Scientist: The target is a PAS domain S-box-containing protein from Halopenitus malekzadehii.

Target sequence: MADSPDGNTPERDDDLFRSLVDRAAVGLFIIDPETGQILDANDRVCEWLGYAKEEVRDMTIFDCQTTFSRPPEWQTFVRRVRDEGGVEIENEIRTDTGSTLPVEGSISVASVDGTEYVVAIPRRVADRDG

Starting minibinder: SKFSKEEKEVARLLLKFLEEKDPEKAQELIKEIKEKLENSKEIKDPKYFYLFMKGIANAKNPQKYIEELKELAKEVLKQ

Structure prediction before any mutation:
Amino acid sequence: MADSPDGNTPERDDDLFRSLVDRAAVGLFIIDPETGQILDANDRVCEWLGYAKEEVRDMTIFDCQTTFSRPPEWQTFVRRVRDEGGVEIENEIRTDTGSTLPVEGSISVASVDGTEYVVAIPRRVADRDG
Amino acid sequence: SKFSKEEKEVARLLLKFLEEKDPEKAQELIKEIKEKLENSKEIKDPKYFYLFMKGIANAKNPQKYIEELKELAKEVLKQ
């Protein structure tokens, strides 16, 4: 189907970068540094959470992990991340059924076109098969 | 093919970037990737890519993420 305005790039998220990030074994959250609103996420974290991607974009991090409960805690943590150039944390992702999944996460701040974002890259803690 | 010629060109540049150890050459590769993204009508959200790559670069142990991305880029080039 090549009837988009630009001839061959439809509005769906199937371009190369979405494909690479959605195939990655790690998660991706892009988060508002002041509010904790989830601005974007890859398919991997949506699978872990049990929500559709558009549902995740309506959530905040307070809905889906256990370390931060309110915006002031988040804002204090983000200041630390800015000061240190990135931090590693242990966290738990809270799923749609209420269960939790342990993760390790790399958290950093990055700017694009003068706007700051928090980038979280969680990785499931490896499990041993019994 | 599942990926366009432009997407394969960007995947090749990404692979070169992920293998590049010279910071100055790595910066030139990022500029080249950025230019292709800005001139492309196929790729809608270059910000998503920059933010992901910045997150990877700032990870405490980035090599594991880099190896996975290399393998994914190679798979794109085979398609």
């Amino acid at each position: 189907m090549a009837d988009s305005p630009d001839g061959n790039t439809p509005e769906r998220d199937d371009d190369l970068f979405r494909s690479l990030v959605d195939r990655a074994a790690v998660g991706l959250f892009i988060i508002d540094p002041e509010t904790g609103q989830i601005l974007d996420a890859n398919d991997r974290v949506c699978e872990w959470l049990g929500y559709a991607k558009e549902e995740v974009r309506d959530m905040t991090i307070f809905d889906c992990q256990t370390t931060f409960s309110r915006p002031p805690e988040w804002q204090t943590f983000v200041r630390r991340v800015r000061d240190e150039g990135g931090v590693e944390i242990e966290n738990e992702i809270r799923t749609d059924t209420g269960s939790t999944l342990p993760v390790e996460g790399s958290i950093s701040v990055a700017s694009v076109d003068g706007t700051e974002y928090v980038v979280a890259i969680p990785r499931r803690v490896a499990d041993r098969d019994g | 093919s599942k990926f366009s010629k432009e997407e394969k060109e960007v995947a090749r540049l990404l692979l070169k970037f992920l293998e590049e150890k010279d910071p100055e050459k790595a910066q030139e590769l990022i500029k080249e990737i950025k230019e292709k993204l800005e001139n492309s009508k196929e790729i809608k959200d270059p910000k998503y890519f920059y933010l992901f790559m910045k997150g990877i670069a700032n990870a405490k142990n980035p090599q594991k993420y880099i190896e996975e991305l290399k393998e994914l880029a190679k798979e794109v080039l085979k398609q």

Colleague: The structures and binding effects we discuss may be plausible, but all are computed rather than measured.

Scientist: If the binder carried Val10Tyr and Ala11Met in its first helix, would binding get stronger?

Colleague: Yes, it is predicted to. Binder Val10 lies against target Leu16 and Phe17, while Tyr10 keeps only Phe17. Ala11 has no lasting contact, but the longer Met11 reaches target Leu16, Phe17 and Leu20. Covering that greasy helix face probably helps, though neither change is tested alone. This design becomes the reference.

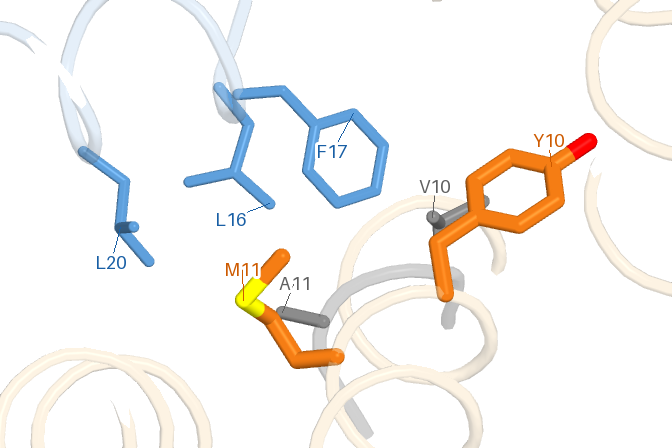
Val10Tyr and Ala11Met by target Leu16, Phe17 and Leu20, with old side chains gray, new ones orange and target residues blue. Throughout, dashed lines are the polar contacts of just the one model drawn; the discussion ignores those that don't recur across predictions.

Scientist: How do Phe3Asn and Ile56Met change affinity?

Colleague: They probably lower it. In the binder's opening loop, Phe3 rests on target Leu16, a contact the small, polar Asn3 gives up. In helix 4, Met56 meets target Ile121 more fully than Ile56 does, but the pair still falls short, so neither is kept.

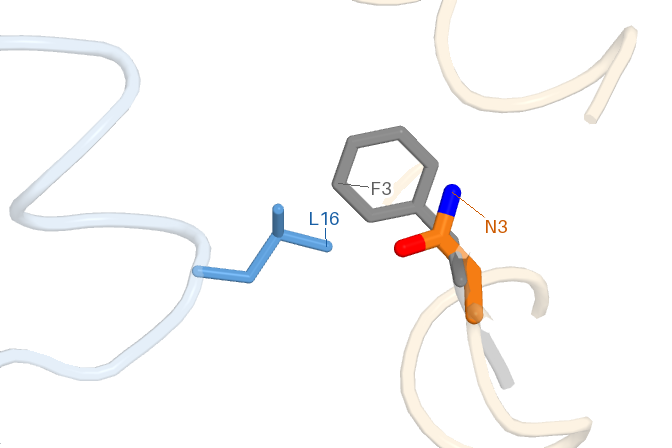
Phe3Asn beside target Leu16.

Scientist: What is the consequence of Lys44Tyr with Leu51Tyr?

Colleague: Decline, and a large one, in the prediction. Binder Lys44, in helix 3, makes a backbone hydrogen bond to target Asp15. Leu51, in helix 4, nestles among target Ile30, Ala110, Val112, Tyr117 and Val119. A bulky ring may fit poorly there, but this design cannot be placed reliably on the target, so its contacts and the cause are uncertain.

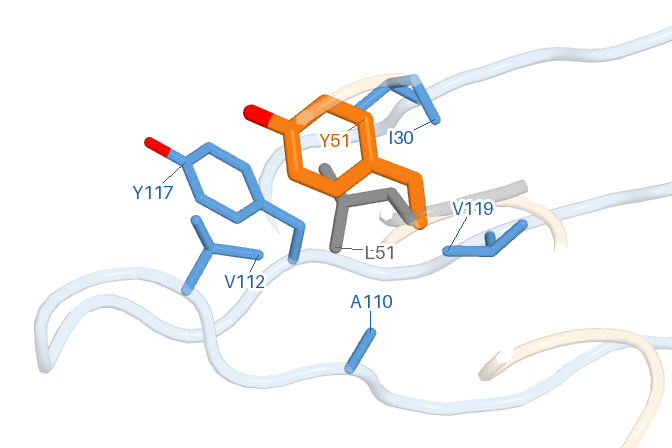
Leu51Tyr with target Ile30, Ala110, Val112, Tyr117 and Val119.

Scientist: Would Leu51Phe on its own strengthen binding?

Colleague: No, it is expected to weaken it. The ring retains target Ile30, Val112 and Tyr117 but loses Ala110 and Val119, and binder Lys47 loses its hydrogen bond to target Tyr117. Both aromatic substitutions suggest that this hydrophobic site prefers leucine's compact, branched shape. Leu51 stays.

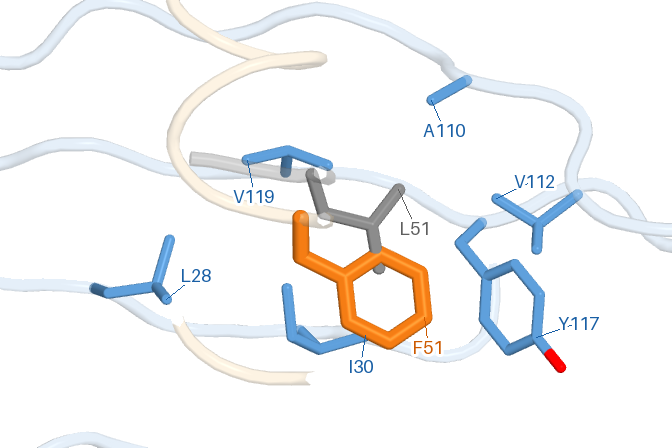
Leu51Phe among target Ile30, Ala110, Val112, Tyr117 and Val119.

Scientist: What does Phe52Leu, next door, do to affinity?

Colleague: It probably lowers it. Binder Phe52 spans target Val21, Leu28 and Ile121, whereas leucine no longer reaches Ile121. Here the larger ring seems necessary to bridge the target's helix and sheet, so we keep it.

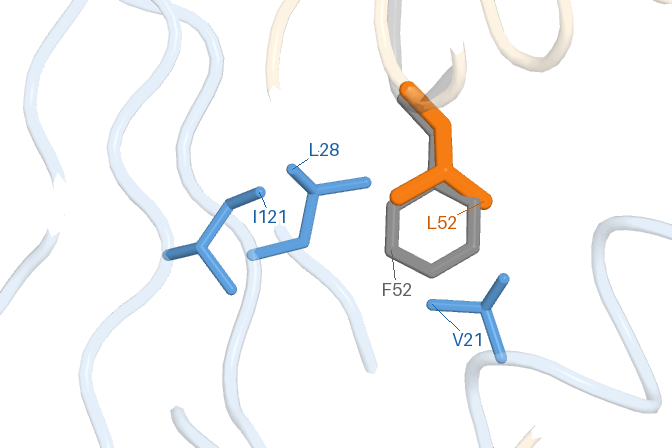
Phe52Leu with target Val21, Leu28 and Ile121.

Scientist: Give me a verdict on Glu68Gln with Glu75Phe, both in helix 5.

Colleague: Decline, as modelled. Gln68 preserves Glu68's hydrogen bond to the backbone of target Ala25 but stops touching Ala24. Phe75 gives up Glu75's salt bridge to target Arg23 and finds no stable partner. Either loss could matter, and both glutamates remain.

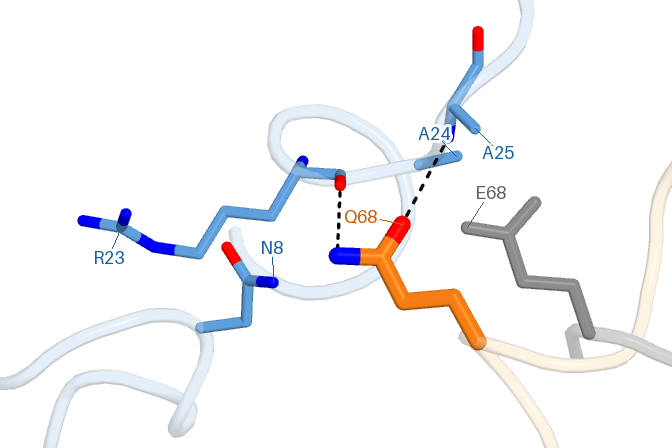
Glu68Gln near target Arg23, Ala24 and Ala25.

Scientist: With Pro46Asn and Asn58Leu, would the binder hold more tightly?

Colleague: Yes, the prediction is tighter binding. In the loop before helix 4, Pro46 has no consistent contact, while Asn46 grazes target Asp13 and Asp14. In helix 4, Leu58 sits against target Ser108, as Asn58 does. The binder also shifts: its Phe3 gains target Phe17 and Leu20, and its Tyr48 gains Phe17, while its first helix loses some contacts. The new seating may explain the gain, but I can't credit either change alone. This is now the reference.

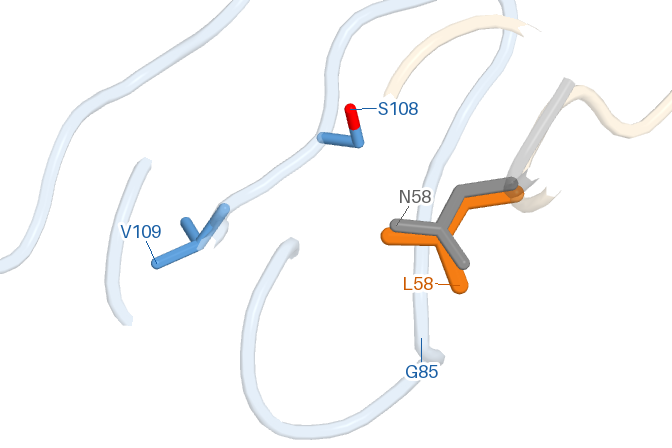
Asn58Leu near target Gly85, Ser108 and Val109.

Scientist: How does Glu7Met, in the first helix, affect affinity?

Colleague: It probably raises it. In the current reference, binder Glu7 has no persistent partner, whereas Met7 lies against target Asp13. Binder Phe3 also gains contact with Asp13, and binder Ser4 hydrogen-bonds to it. Removing a negative charge plausibly lets this end settle against an acidic stretch of the target, despite some losses elsewhere. Met7 joins the reference.

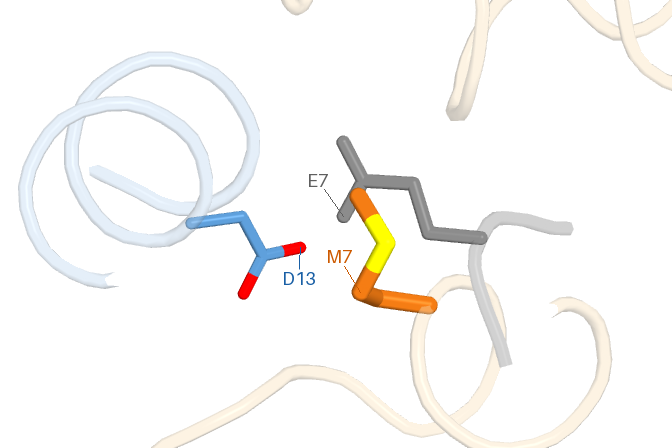
Glu7Met beside target Asp13.

Scientist: How would you sum up Glu68Leu?

Colleague: Decline, by the prediction. Binder Glu68 now touches target Ala25 and Val26, and leucine keeps only Val26. Farther away, binder Asp45 and Asn46 lose target Pro10, and Asn46 loses its hydrogen bond to the backbone of target Asp14. A greasier side chain brings no extra coverage of this target loop, so it is dropped.

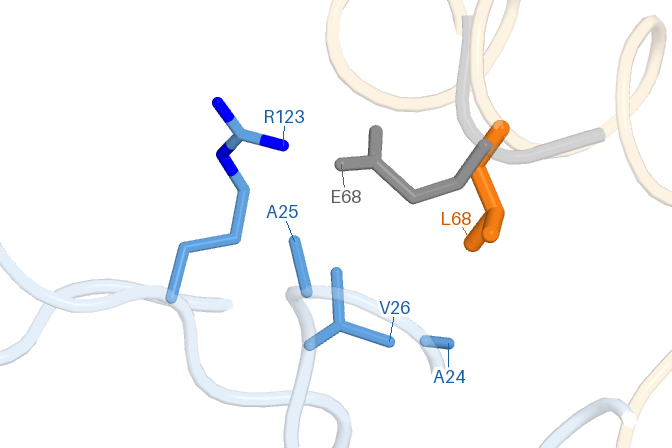
Glu68Leu near target Ala24, Ala25, Val26 and Arg123.

Scientist: If the binder carried Tyr48Ala and Glu68Tyr, would binding get stronger?

Colleague: No, predicted binding stays about the same. Binder Tyr48, in helix 4, covers target Phe17, Arg18, Val21 and Leu28, while alanine only skims that area. Tyr68 moves from target Ala25 and Val26 to Ala24. The binder repositions, bringing its Met7, Glu42 and Asn46 onto target Phe17 as its Phe3 leaves. That may compensate, so this doesn't show that Tyr48 is dispensable. The reference stands.

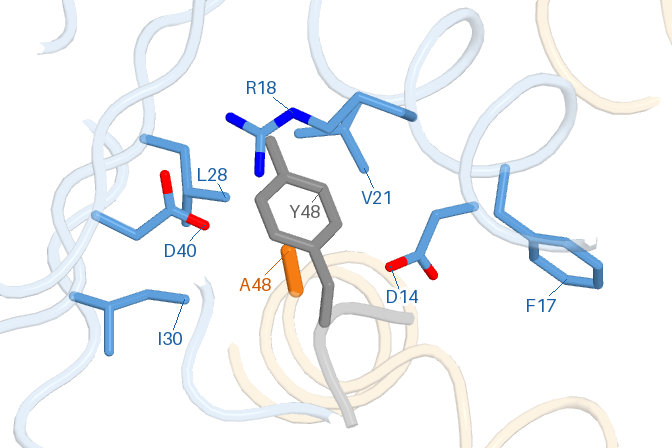
Tyr48Ala with target Phe17, Arg18, Val21, Leu28, Ile30 and Asp40.

Scientist: What happens to affinity with Ala59Arg, in the loop after helix 4?

Colleague: It probably falls sharply. Binder Ala59 lightly touches target Ser106, while arginine merely brushes Gly85. Binder Leu58 comes off target Ser108, and binder Tyr65 loses its hydrogen bond to the backbone of target Ser106. I infer that a long, charged side chain disrupts the close approach to this strand. Alanine stays.

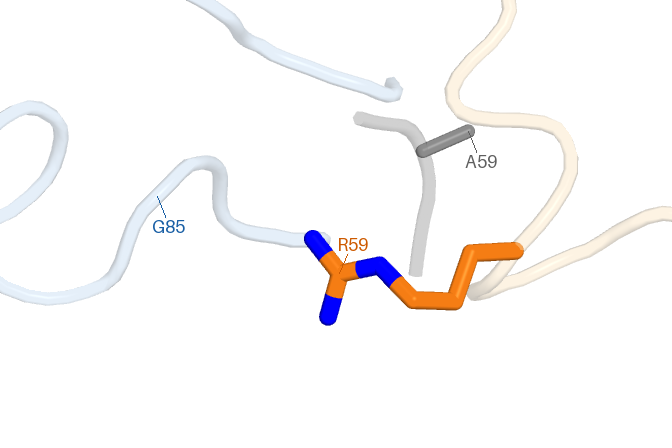
Ala59Arg near target Gly85, with the old binder laid onto the new pose.

Scientist: And a verdict on Ile56Leu with Glu68Asn?

Colleague: Decline is the prediction. Leu56 meets target Ile121 just as Ile56 does. Asn68 keeps target Val26 and trades contact with Ala25 for a hydrogen bond to the Ala24 backbone. Meanwhile, binder Phe3 and Ser4 lose interactions with target Asp13. Those distant losses may count, but the local contacts don't say which change is responsible. Neither is adopted.

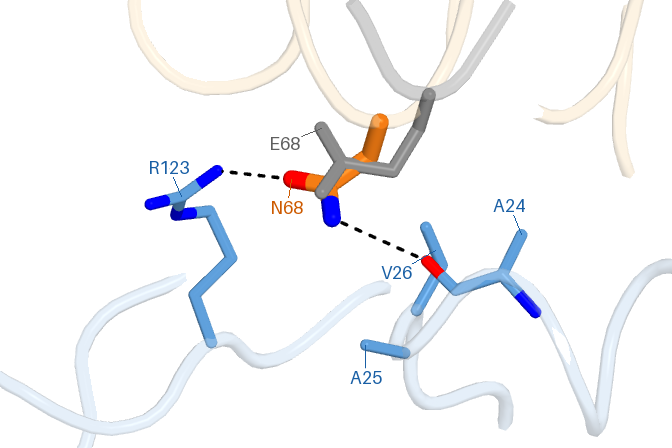
Glu68Asn near target Ala24, Ala25, Val26 and Arg123.

Scientist: Would Lys2Ile, in the opening loop, strengthen binding?

Colleague: No, computed binding is about the same. Binder Lys2 leans on target Leu16, while isoleucine makes only glancing contact with Arg12, Asp13 and Leu16. This position probably contributes little, and the reference keeps lysine.

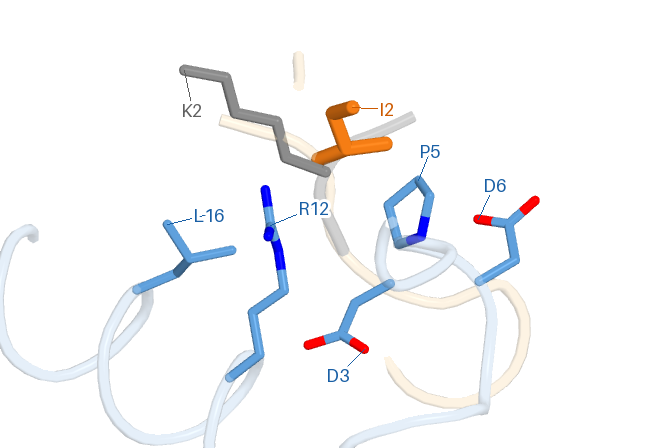
Lys2Ile near target Arg12 and Leu16.

Scientist: How do the loop changes Asn46Lys and Lys60Glu alter affinity?

Colleague: They probably lower it a great deal. Binder Asn46 touches target Pro10 and Asp14 and hydrogen-bonds to the Asp14 backbone. Lysine touches Pro10 and Asp13 but loses that bond. Binder Lys60 rests on target Val87, while Glu60 moves to Glu88, bonding to its backbone but bringing like charges together. The lost bond and the repulsion are both plausible causes, and both changes are discarded.

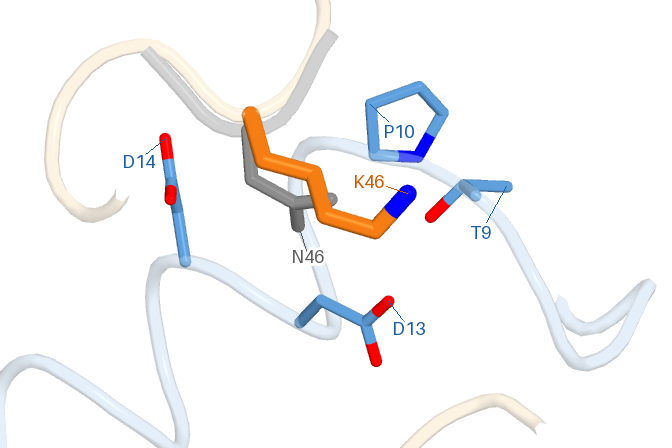
Asn46Lys near target Pro10, Asp13 and Asp14.

Scientist: What follows from Glu68Pro?

Colleague: Decline, according to the prediction. Proline holds target Val26 but not Ala25, and binder Phe3 and Ser4 lose their hold on target Asp13. Proline lacks the backbone hydrogen that a helix uses for bonding, so it may distort helix 5. Leucine also falls short here, however, so losing glutamate's fit may matter too. Glu68 remains.

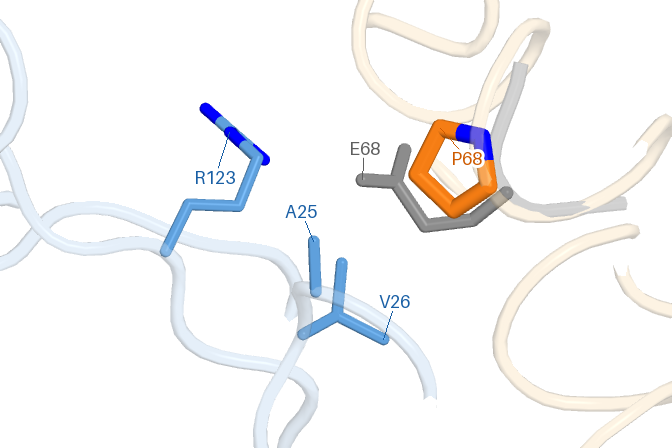
Glu68Pro near target Ala25, Val26 and Arg123.

Scientist: If the binder carried Phe3Trp and Lys54Arg, would it bind more strongly?

Colleague: No, it is predicted to bind more weakly. Trp3 keeps Phe3's contacts with target Leu16, Phe17 and Leu20 but loses Asp13. In helix 4, Arg54 touches target Ala110 as Lys54 does, yet binder Leu51 loses Ala110 and binder Tyr48 loses target Phe17. The larger side chains may unsettle their neighbours, though their effects can't be separated. We keep the reference.

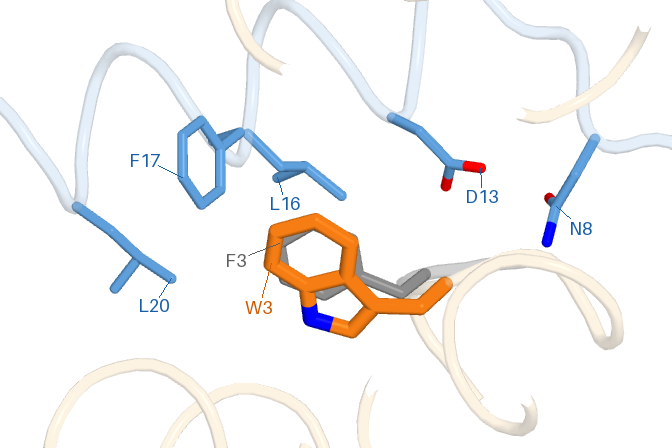
Phe3Trp with target Asp13, Leu16, Phe17 and Leu20.

Scientist: How do Phe49Leu and Val76Glu change affinity?

Colleague: They probably lower it. In helix 4, Leu49 retains Phe49's contact with target Phe17 but loses its backbone hydrogen bond to Asp14. In helix 5, Val76 just reaches target Phe17 and Leu20, whereas Glu76 forms a salt bridge with Arg23. The binder shifts, and its Phe3 and Ser4 let go of target Asp13. The new salt bridge apparently doesn't repay these losses, so neither change is kept.

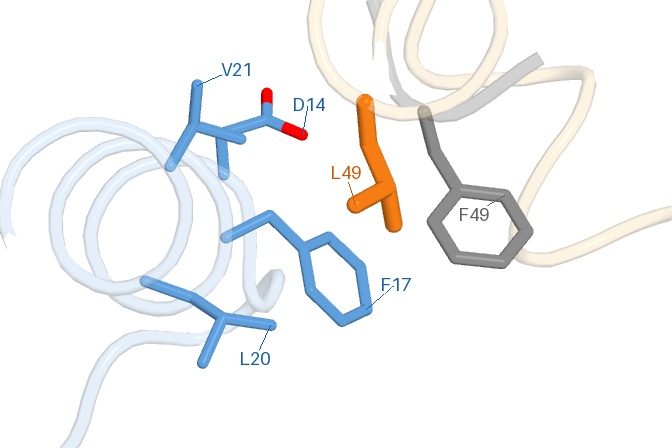
Phe49Leu near target Asp14, Phe17, Leu20 and Val21.

Scientist: Which design comes out best overall?

Colleague: The one carrying Glu7Met, Val10Tyr, Ala11Met, Pro46Asn and Asn58Leu. It is predicted to bind far better than the start, with a confidently modelled interface.

Its sequence is: SKFSKEMKEYMRLLLKFLEEKDPEKAQELIKEIKEKLENSKEIKDNKYFYLFMKGIALAKNPQKYIEELKELAKEVLKQ

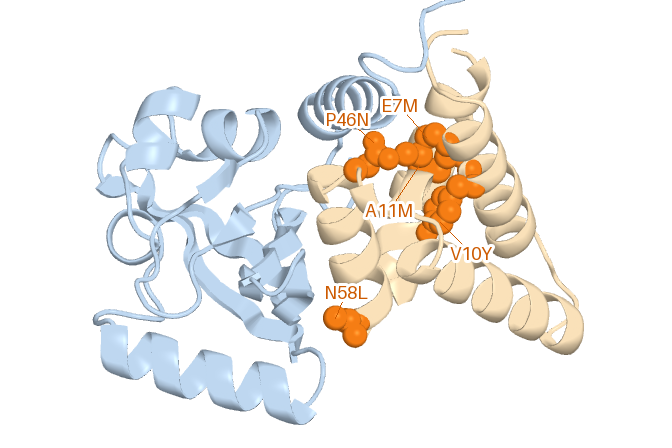
The final complex, with the target pale blue, the binder pale orange and side chains that differ from the start as orange spheres.

Scientist: So what does this target want from a binder?

Colleague: The predictions favor hydrophobic side chains matched in shape to each site. Binder Phe3, Met11, Tyr48 and Phe49 gather around target Phe17. Position 51 suits leucine against the target's sheet, while position 52 suits phenylalanine, which reaches from target Val21 to Ile121. Binder Leu58 and Tyr65 hold the strand bearing target Ser106 and Ser108, with a small residue preferred at binder position 59.

At the target's acidic Asp13 and Asp14, the predictions favor an uncharged methionine at binder position 7 and hydrogen bonds from binder Ser4, Asn46 and the backbone of residues 47 to 49. Nothing tried improves on binder Glu68 beside target Ala25 and Val26.

They argue against aromatic rings at binder position 51, shrinking 52, arginine at 59, leucine or proline at 68, and combining lysine at 46 with glutamate at 60.